# Mutating a nanobody against a DUF3805 domain-containing protein

The target is a DUF3805 domain-containing protein from a Clostridiaceae bacterium.

Target sequence: MVTFFSPDDEGFRSNVNILVDGGIGEHFTLDEYADLAIEELSSFIENFEQIDFDEFETDNWKGYYIIYTGTYSEYELAWAQVFFMENDNVYIITFASTIDKYEVYISDAEFIAENLVLE

Starting nanobody, numbered sequentially rather than by an antibody scheme: QVQLVEYGGGSVQAGGYLRLSCVASGSTYLIRAMGWYRQAPGKERELVASITSDGSTNYADSVKGRFTISRDNAKNTVYLQMNSLKPEDTAVYYCAAESFLLPGIFYWGQGTQVTVSS

Structure prediction before any mutation:
Amino acid sequence: MVTFFSPDDEGFRSNVNILVDGGIGEHFTLDEYADLAIEELSSFIENFEQIDFDEFETDNWKGYYIIYTGTYSEYELAWAQVFFMENDNVYIITFASTIDKYEVYISDAEFIAENLVLE
Amino acid sequence: QVQLVEYGGGSVQAGGYLRLSCVASGSTYLIRAMGWYRQAPGKERELVASITSDGSTNYADSVKGRFTISRDNAKNTVYLQMNSLKPEDTAVYYCAAESFLLPGIFYWGQGTQVTVSS
């Protein structure tokens, strides 16, 4: 897991996480994984609202992105996530922030995602 | 949705042992890590032990050498073997899971009481 934090957010710090869910392709296509992930998010997150979902492609990988909002603890949060699969592993890049800070930091999160290179 | 159920709590005398288990169900393929937290009355919930899906473990200093976390991937179950129990180990023990989808955000079990009498 790799995590990047915003330099100075009071309360909830905006962050980007990079995670790998290994061996998924042995059991699921990326499409199936994304559908199951959305179902899990919608049932777990209080006040879940899906804002956008579509294919997402960079010079280095192709997959899906989802943007959604909801409540966690006392915070109104926004998430932007991308999913792509390589060698049966699902790579998940997650940006989370309070809704009011989303536009401040989303470009940094997009830069990290677009420049992720797998060797 | 991920659900967690704890088993194995109870009362034991100091120096004794207990084994806790936590069974995960639902979307278990999304679980990145599982672990045990504990909370004594009037205290904050604290990490006891954790294990990631790749088998890496972490322990609180207060339990190293006495407690062992392990997992059975086929059963989606984690265990906490608690040896050389002390009255200070008395707490509600909670199973926790972190998904790949929501880093830093945890699913929680309902908790199981462990009481160690002197």

Every structure and every verdict on binding here comes from computation, not experiment.

## Y29H and G104P

What happens when the starting nanobody, the first parent, takes Y29H in CDR1 and G104P in CDR3?

The pair is expected to reduce affinity greatly, so the parent stays. Binder Tyr29 rests against target Phe28 and Leu36, while Gly104 only grazes target Tyr72. The mutant has no reliable modelled pose. Histidine's polarity or proline's rigidity could be responsible.

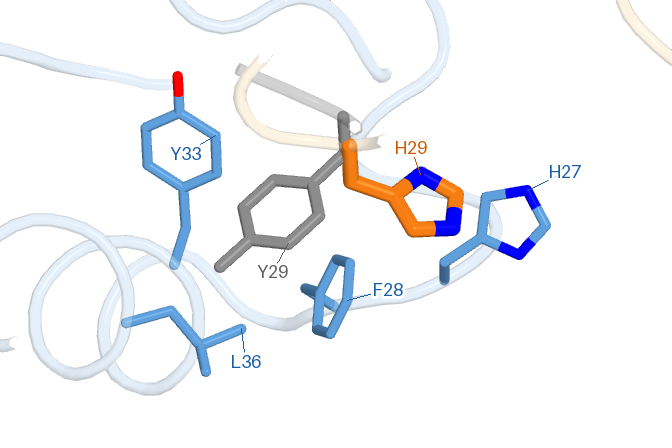
Y29H near target Phe28 and Leu36, with the old side chain gray, the new one orange and target residues blue. Here and below, any dashes link polar atoms that lie close in one sampled model; the text follows the consensus of the predictions, so the two can differ.

## L30S and L101I

How does the parent respond to L30S in CDR1 with L101I in CDR3?

Affinity is expected to fall sharply. Binder Leu30 contacts target Tyr33 and Glu40. Leu101 sits among target Ala37, Glu40, Leu41 and Phe83, its backbone hydrogen-bonded to Gln81. The mutant cannot be placed confidently, perhaps because serine offers less nonpolar surface or isoleucine branches too near the backbone.

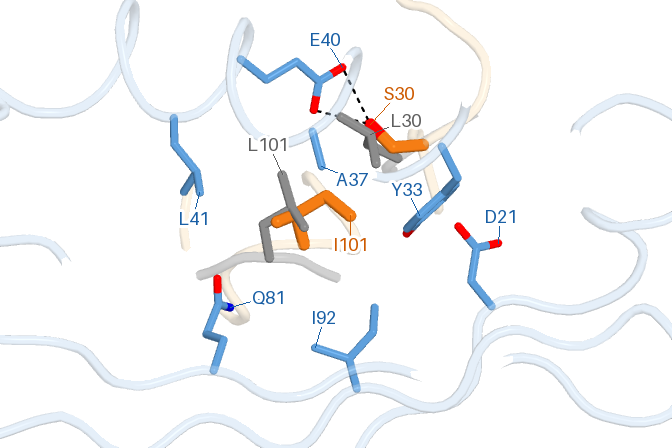
L30S and L101I beside target Tyr33, Ala37, Glu40 and Leu41.

## Y29I and F100K

What follows from pairing Y29I with F100K in CDR3?

This mutant is expected to reduce affinity. Binder Ile29 keeps target Phe28 and trades Leu36 for Ile24. Lys100 forms a salt bridge with target Asp21 and retains Leu19, but loses phenylalanine's contacts with Val20 and Ile92. Binder Pro103 also leaves target Leu19 and Thr94 for Met1. An exposed salt bridge may not repay lost packing, though this mutant cannot separate the two mutations.

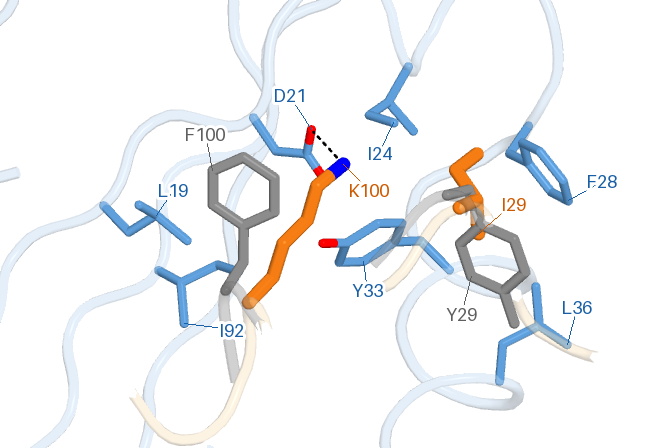
Y29I and F100K near target Leu19, Asp21, Ile24 and Phe28.

## L30G and L101G

What if both leucines become glycine?

A large reduction in affinity is expected. Glycine removes the side chains that meet target Tyr33, Ala37, Glu40, Leu41 and Phe83, and no dependable pose emerges. Lost packing and floppier loops are both plausible causes.

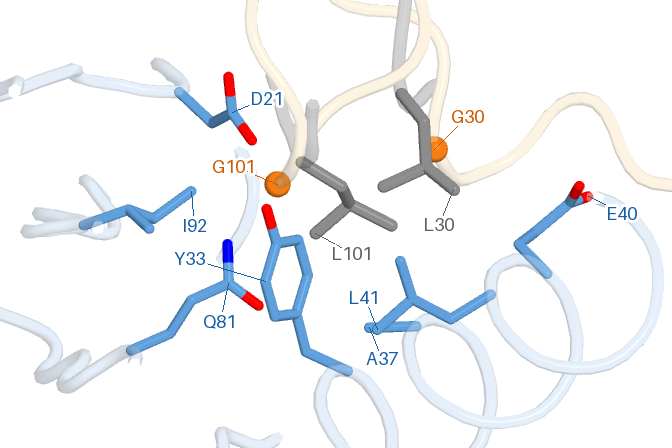
L30G and L101G beside target Tyr33, Ala37, Glu40 and Leu41.

## L102I and I105N

How does CDR3 fare with L102I and I105N?

Together they are expected to reduce affinity substantially. Binder Ile102 still touches target Leu41, Phe44 and Ile45, but misses Trp79, which leucine reaches. Asn105 keeps isoleucine's neighbours, target Phe44 and Tyr72, but sets a polar amide against their rings. The backbone hydrogen bond from binder Val2 to target Glu40 also disappears, suggesting a wider disturbance.

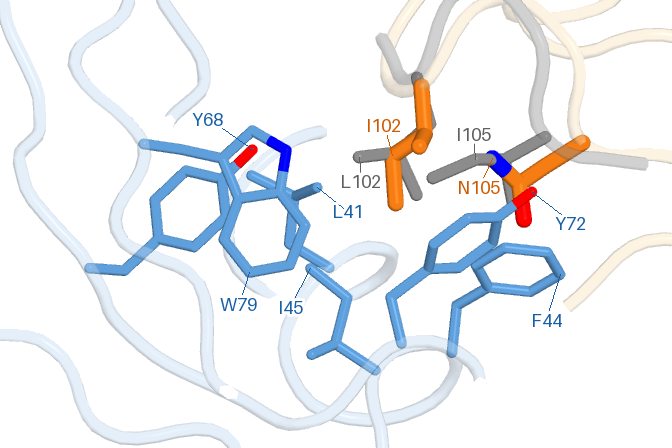
L102I and I105N among target Leu41, Phe44, Tyr72 and Trp79.

## F100W and Y107F

What comes of two aromatic swaps in CDR3, F100W and Y107F?

Affinity is expected to drop steeply. Binder Trp100 keeps target Leu19, Val20 and Asp21 but loses Ile92. Phe107 stays on target Phe44, yet lacks the hydroxyl that bonds to Glu40. Binder Gln1, Val2 and Ser27 lose their hydrogen bonds to Glu40 too, and new contacts with target Ser43 and Phe44 apparently fail to compensate.

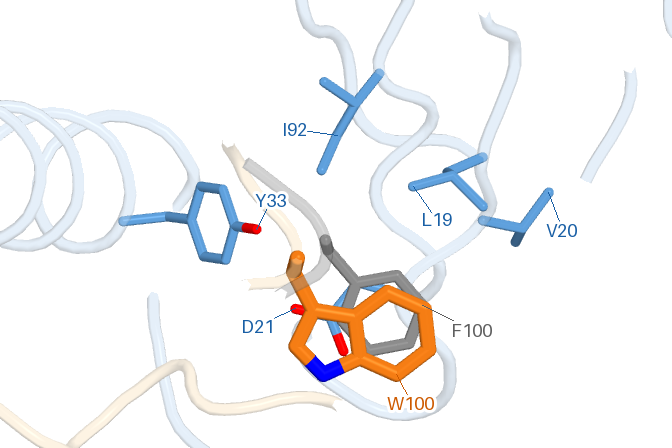
F100W beside target Leu19, Val20, Asp21 and Ile92.

## L102F and G104Y

What do two added rings, L102F and G104Y, do to CDR3?

They are expected to reduce affinity severely, and the modelled pose is unreliable. Binder Leu102 nestles among target Leu41, Phe44, Ile45 and Trp79, where phenylalanine may not fit. Tyrosine at 104 could also crowd the loop or forbid a bend that glycine allows.

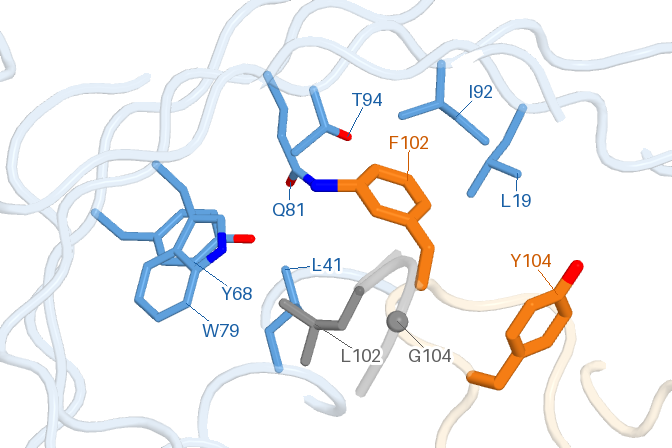
L102F and G104Y near target Leu41, Tyr68 and Trp79.

## L30F and S99L

What is the effect of L30F in CDR1 with S99L in CDR3?

The pair is expected to enhance affinity, and this mutant becomes the parent. Binder Phe30 keeps target Tyr33 and Glu40 and adds Leu36 and Ala37. Leu99 leans on Glu40, where serine makes no lasting contact. Broader coverage of this target helix probably outweighs binder Leu101 losing touch with target Leu41, though neither mutation can claim the gain alone.

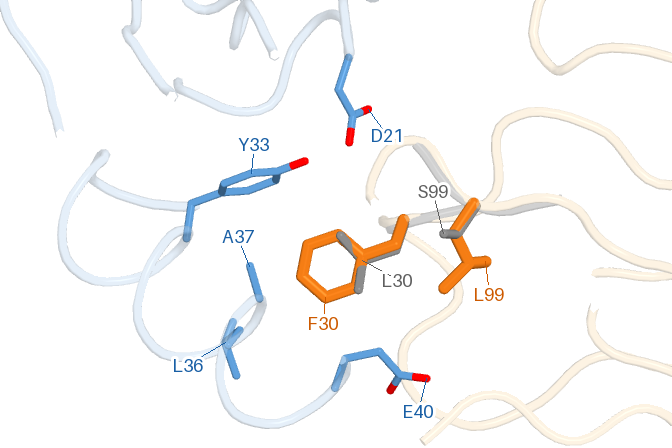
L30F and S99L against target Tyr33, Leu36, Ala37 and Glu40.

## L102W

How does the new parent take L102W alone?

Tryptophan is expected to reduce affinity drastically. No trustworthy pose replaces leucine's fit among target Leu41, Phe44, Ile45 and Trp79. Since this mutation stands alone, it suggests that the pocket has little room for extra bulk.

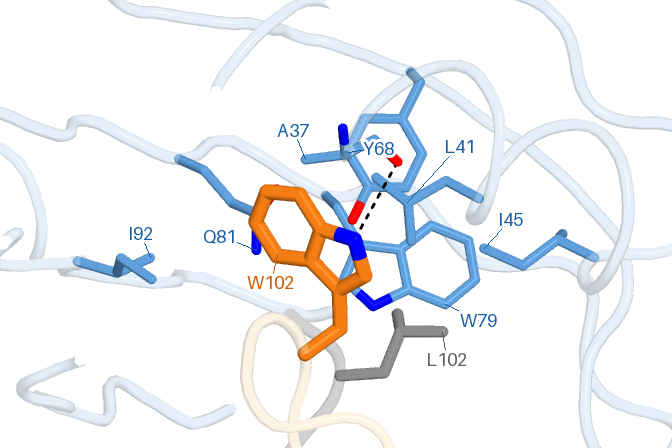
L102W among target Leu41, Ile45, Tyr68 and Trp79.

## F100Y and F106L

Where do F100Y and F106L, both in CDR3, lead?

They are expected to enhance affinity, and both pass into the next parent. Binder Tyr100 touches target Leu19, Val20 and Asp21, just as phenylalanine does. Position 106 only brushes target Phe44 and Tyr72, before and after. Elsewhere, binder Leu101 regains target Leu41 and Gln1 meets target Ser43. Contacts at the mutated positions do not explain the gain.

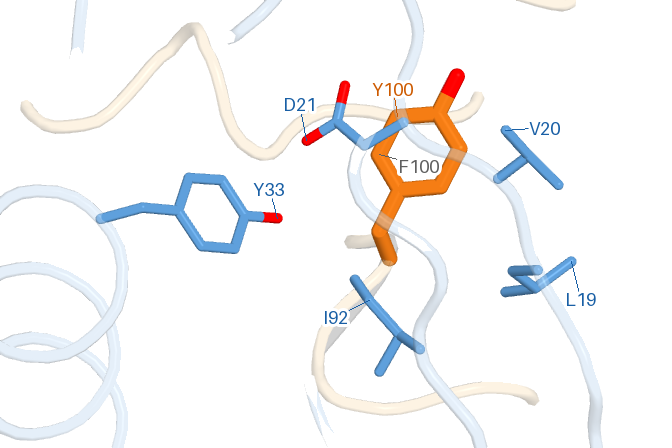
F100Y beside target Leu19, Val20, Asp21 and Ile92.

## Y29R

What does a positive charge do at binder position 29?

Y29R is expected to reduce affinity by a wide margin. Arginine forms a salt bridge with target Asp21 and keeps Phe28, but gives up Leu36. Binder Val2 also loses its hydrogen bond to target Glu40. A charged group seems poorly suited to this largely nonpolar patch, even with an acid in reach.

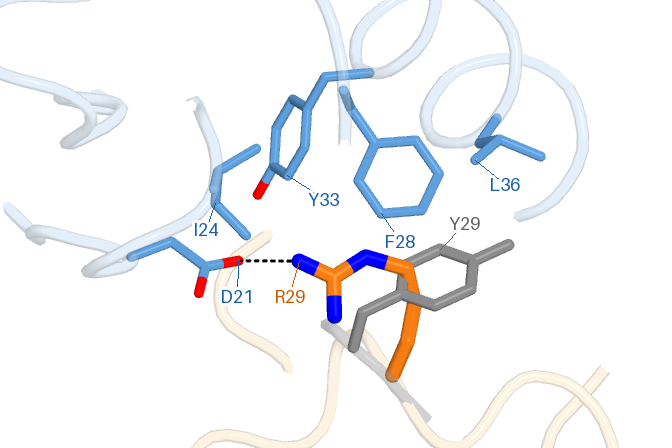
Y29R near target Asp21, Phe28 and Leu36.

## Y29I

How does Y29I behave on its own?

It is expected to enhance affinity and joins the parent. Binder Ile29 keeps target Phe28 and exchanges Leu36 for Tyr33. Binder Val2 gains packing against target Glu40, while Ser27 loses its hydrogen bond there. A compact hydrophobic side chain appears to fit well. This points to F100K as the likelier liability in the earlier pair, although the parent has since changed.

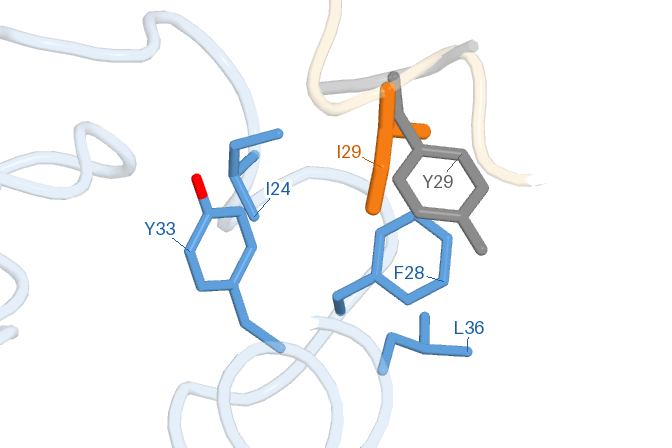
Y29I beside target Phe28, Tyr33 and Leu36.

## Y107R

What happens when Y107R brings arginine close to target Glu40?

Affinity is expected to decline. Binder Tyr107 both hydrogen-bonds to Glu40 and packs against it and target Phe44. Arginine keeps only Phe44 and forms no salt bridge, while binder Gln1 loses its own Phe44 contact. Tyrosine's rigid ring probably positions a hydrogen-bonding group better than a flexible chain can.

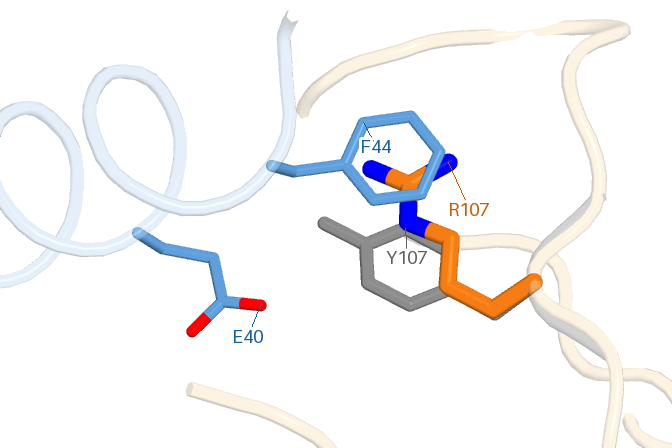
Y107R beside target Glu40 and Phe44.

## L102D

What does L102D, which puts an acid in CDR3, do?

It is expected to reduce affinity heavily, leaving no credible pose. Holding leucine's place would bury a carboxylate among target Leu41, Phe44, Ile45 and Trp79, which is likely to be very costly.

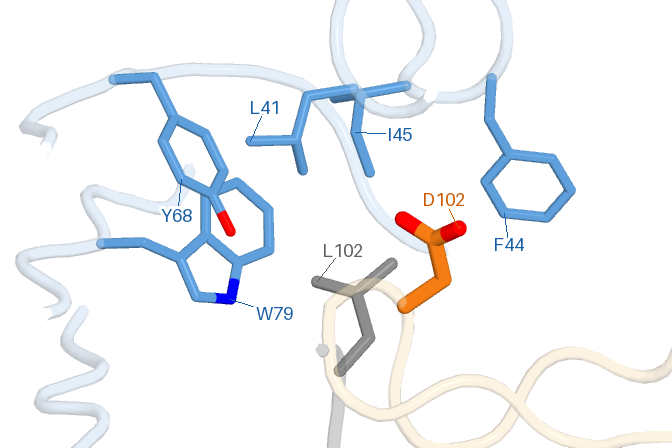
L102D among target Leu41, Phe44, Ile45 and Trp79.

## I29F and I105F

How do I29F and I105F compare with the parent's isoleucines?

The two rings are expected to reduce affinity. Binder Phe29 adds target Ile24 and Leu36 to Phe28 and Tyr33. Phe105 keeps target Tyr72 and reaches Phe12, Leu77 and Trp79, but leaves Phe44, as does binder Gln1. Losing Phe44 may matter, but the contacts give no clear explanation: touching more residues need not mean fitting better.

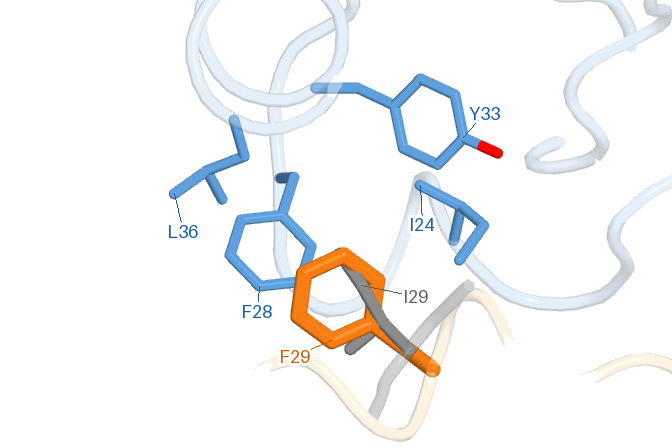
I29F among target Ile24, Phe28, Tyr33 and Leu36.

## P103Y and I105R

What results from P103Y with I105R in CDR3?

Affinity is expected to be greatly reduced. Binder Pro103 lies on target Asn17, Leu19 and Thr94, whereas tyrosine meets only Asn17 and the target's Val2. Arg105 keeps target Phe44 and Tyr72 but brings them a charge. The binder's N-terminus also loses packing on target Glu40, Ser43 and Phe44. Either mutation might unsettle the loop.

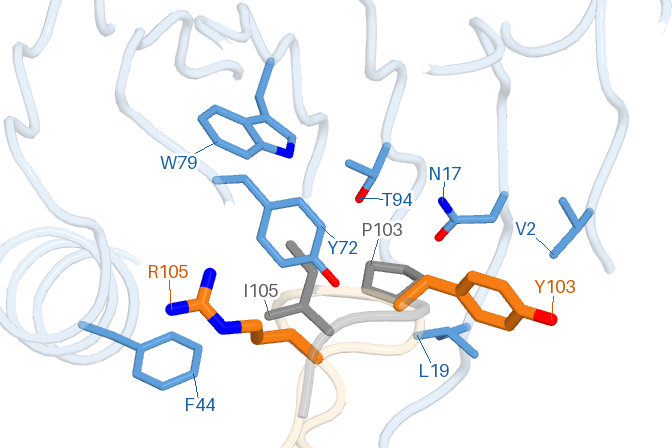
P103Y and I105R near target Asn17, Leu19, Phe44 and Tyr72.

## The resulting design

The best design carries Y29I, L30F, S99L, F100Y and F106L. Its interface is modelled with confidence, and its expected affinity is far above that of the starting nanobody.

Final sequence: QVQLVEYGGGSVQAGGYLRLSCVASGSTIFIRAMGWYRQAPGKERELVASITSDGSTNYADSVKGRFTISRDNAKNTVYLQMNSLKPEDTAVYYCAAELYLLPGILYWGQGTQVTVSS

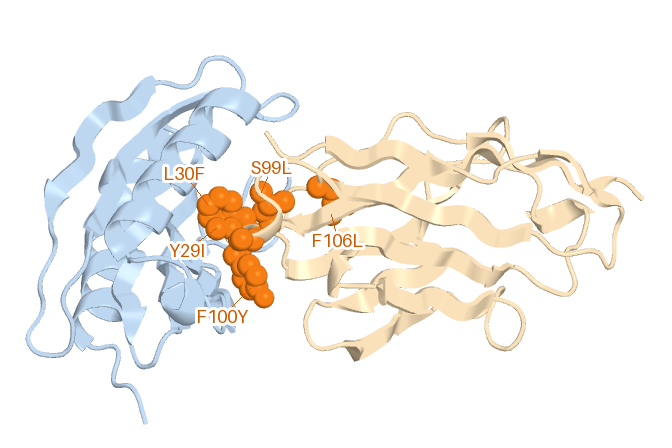
The final complex, with the target pale blue, the binder pale orange and side chains that differ from the start as orange spheres.

## What this target wants

The predictions favor a closely fitted, mostly hydrophobic CDR3. Binder Leu102 has the clearest support, filling the pocket of target Leu41, Phe44, Ile45 and Trp79. Beside it, Leu101 lies against the target helix at Ala37 and Leu41. Tyr100 and Pro103 cover the strands around target Leu19, and Ile105 meets Phe44 and Tyr72, though these preferences rest on paired mutations.

In CDR1, the predictions favor compact, nonpolar Ile29 against target Phe28 and Tyr33. Phe30 and CDR3's Leu99, favored as a pair, cover the helix from Tyr33 to Glu40. Target Glu40 also takes hydrogen bonds from binder Tyr107 and the backbone of binder Val2, and both appear worth keeping.

The models argue against bulk or charge at 102, arginine at 29 or 107, and trading nonpolar packing for a salt bridge to target Asp21. More tentatively, they discourage shrinking positions 30 and 101 or replacing Gly104.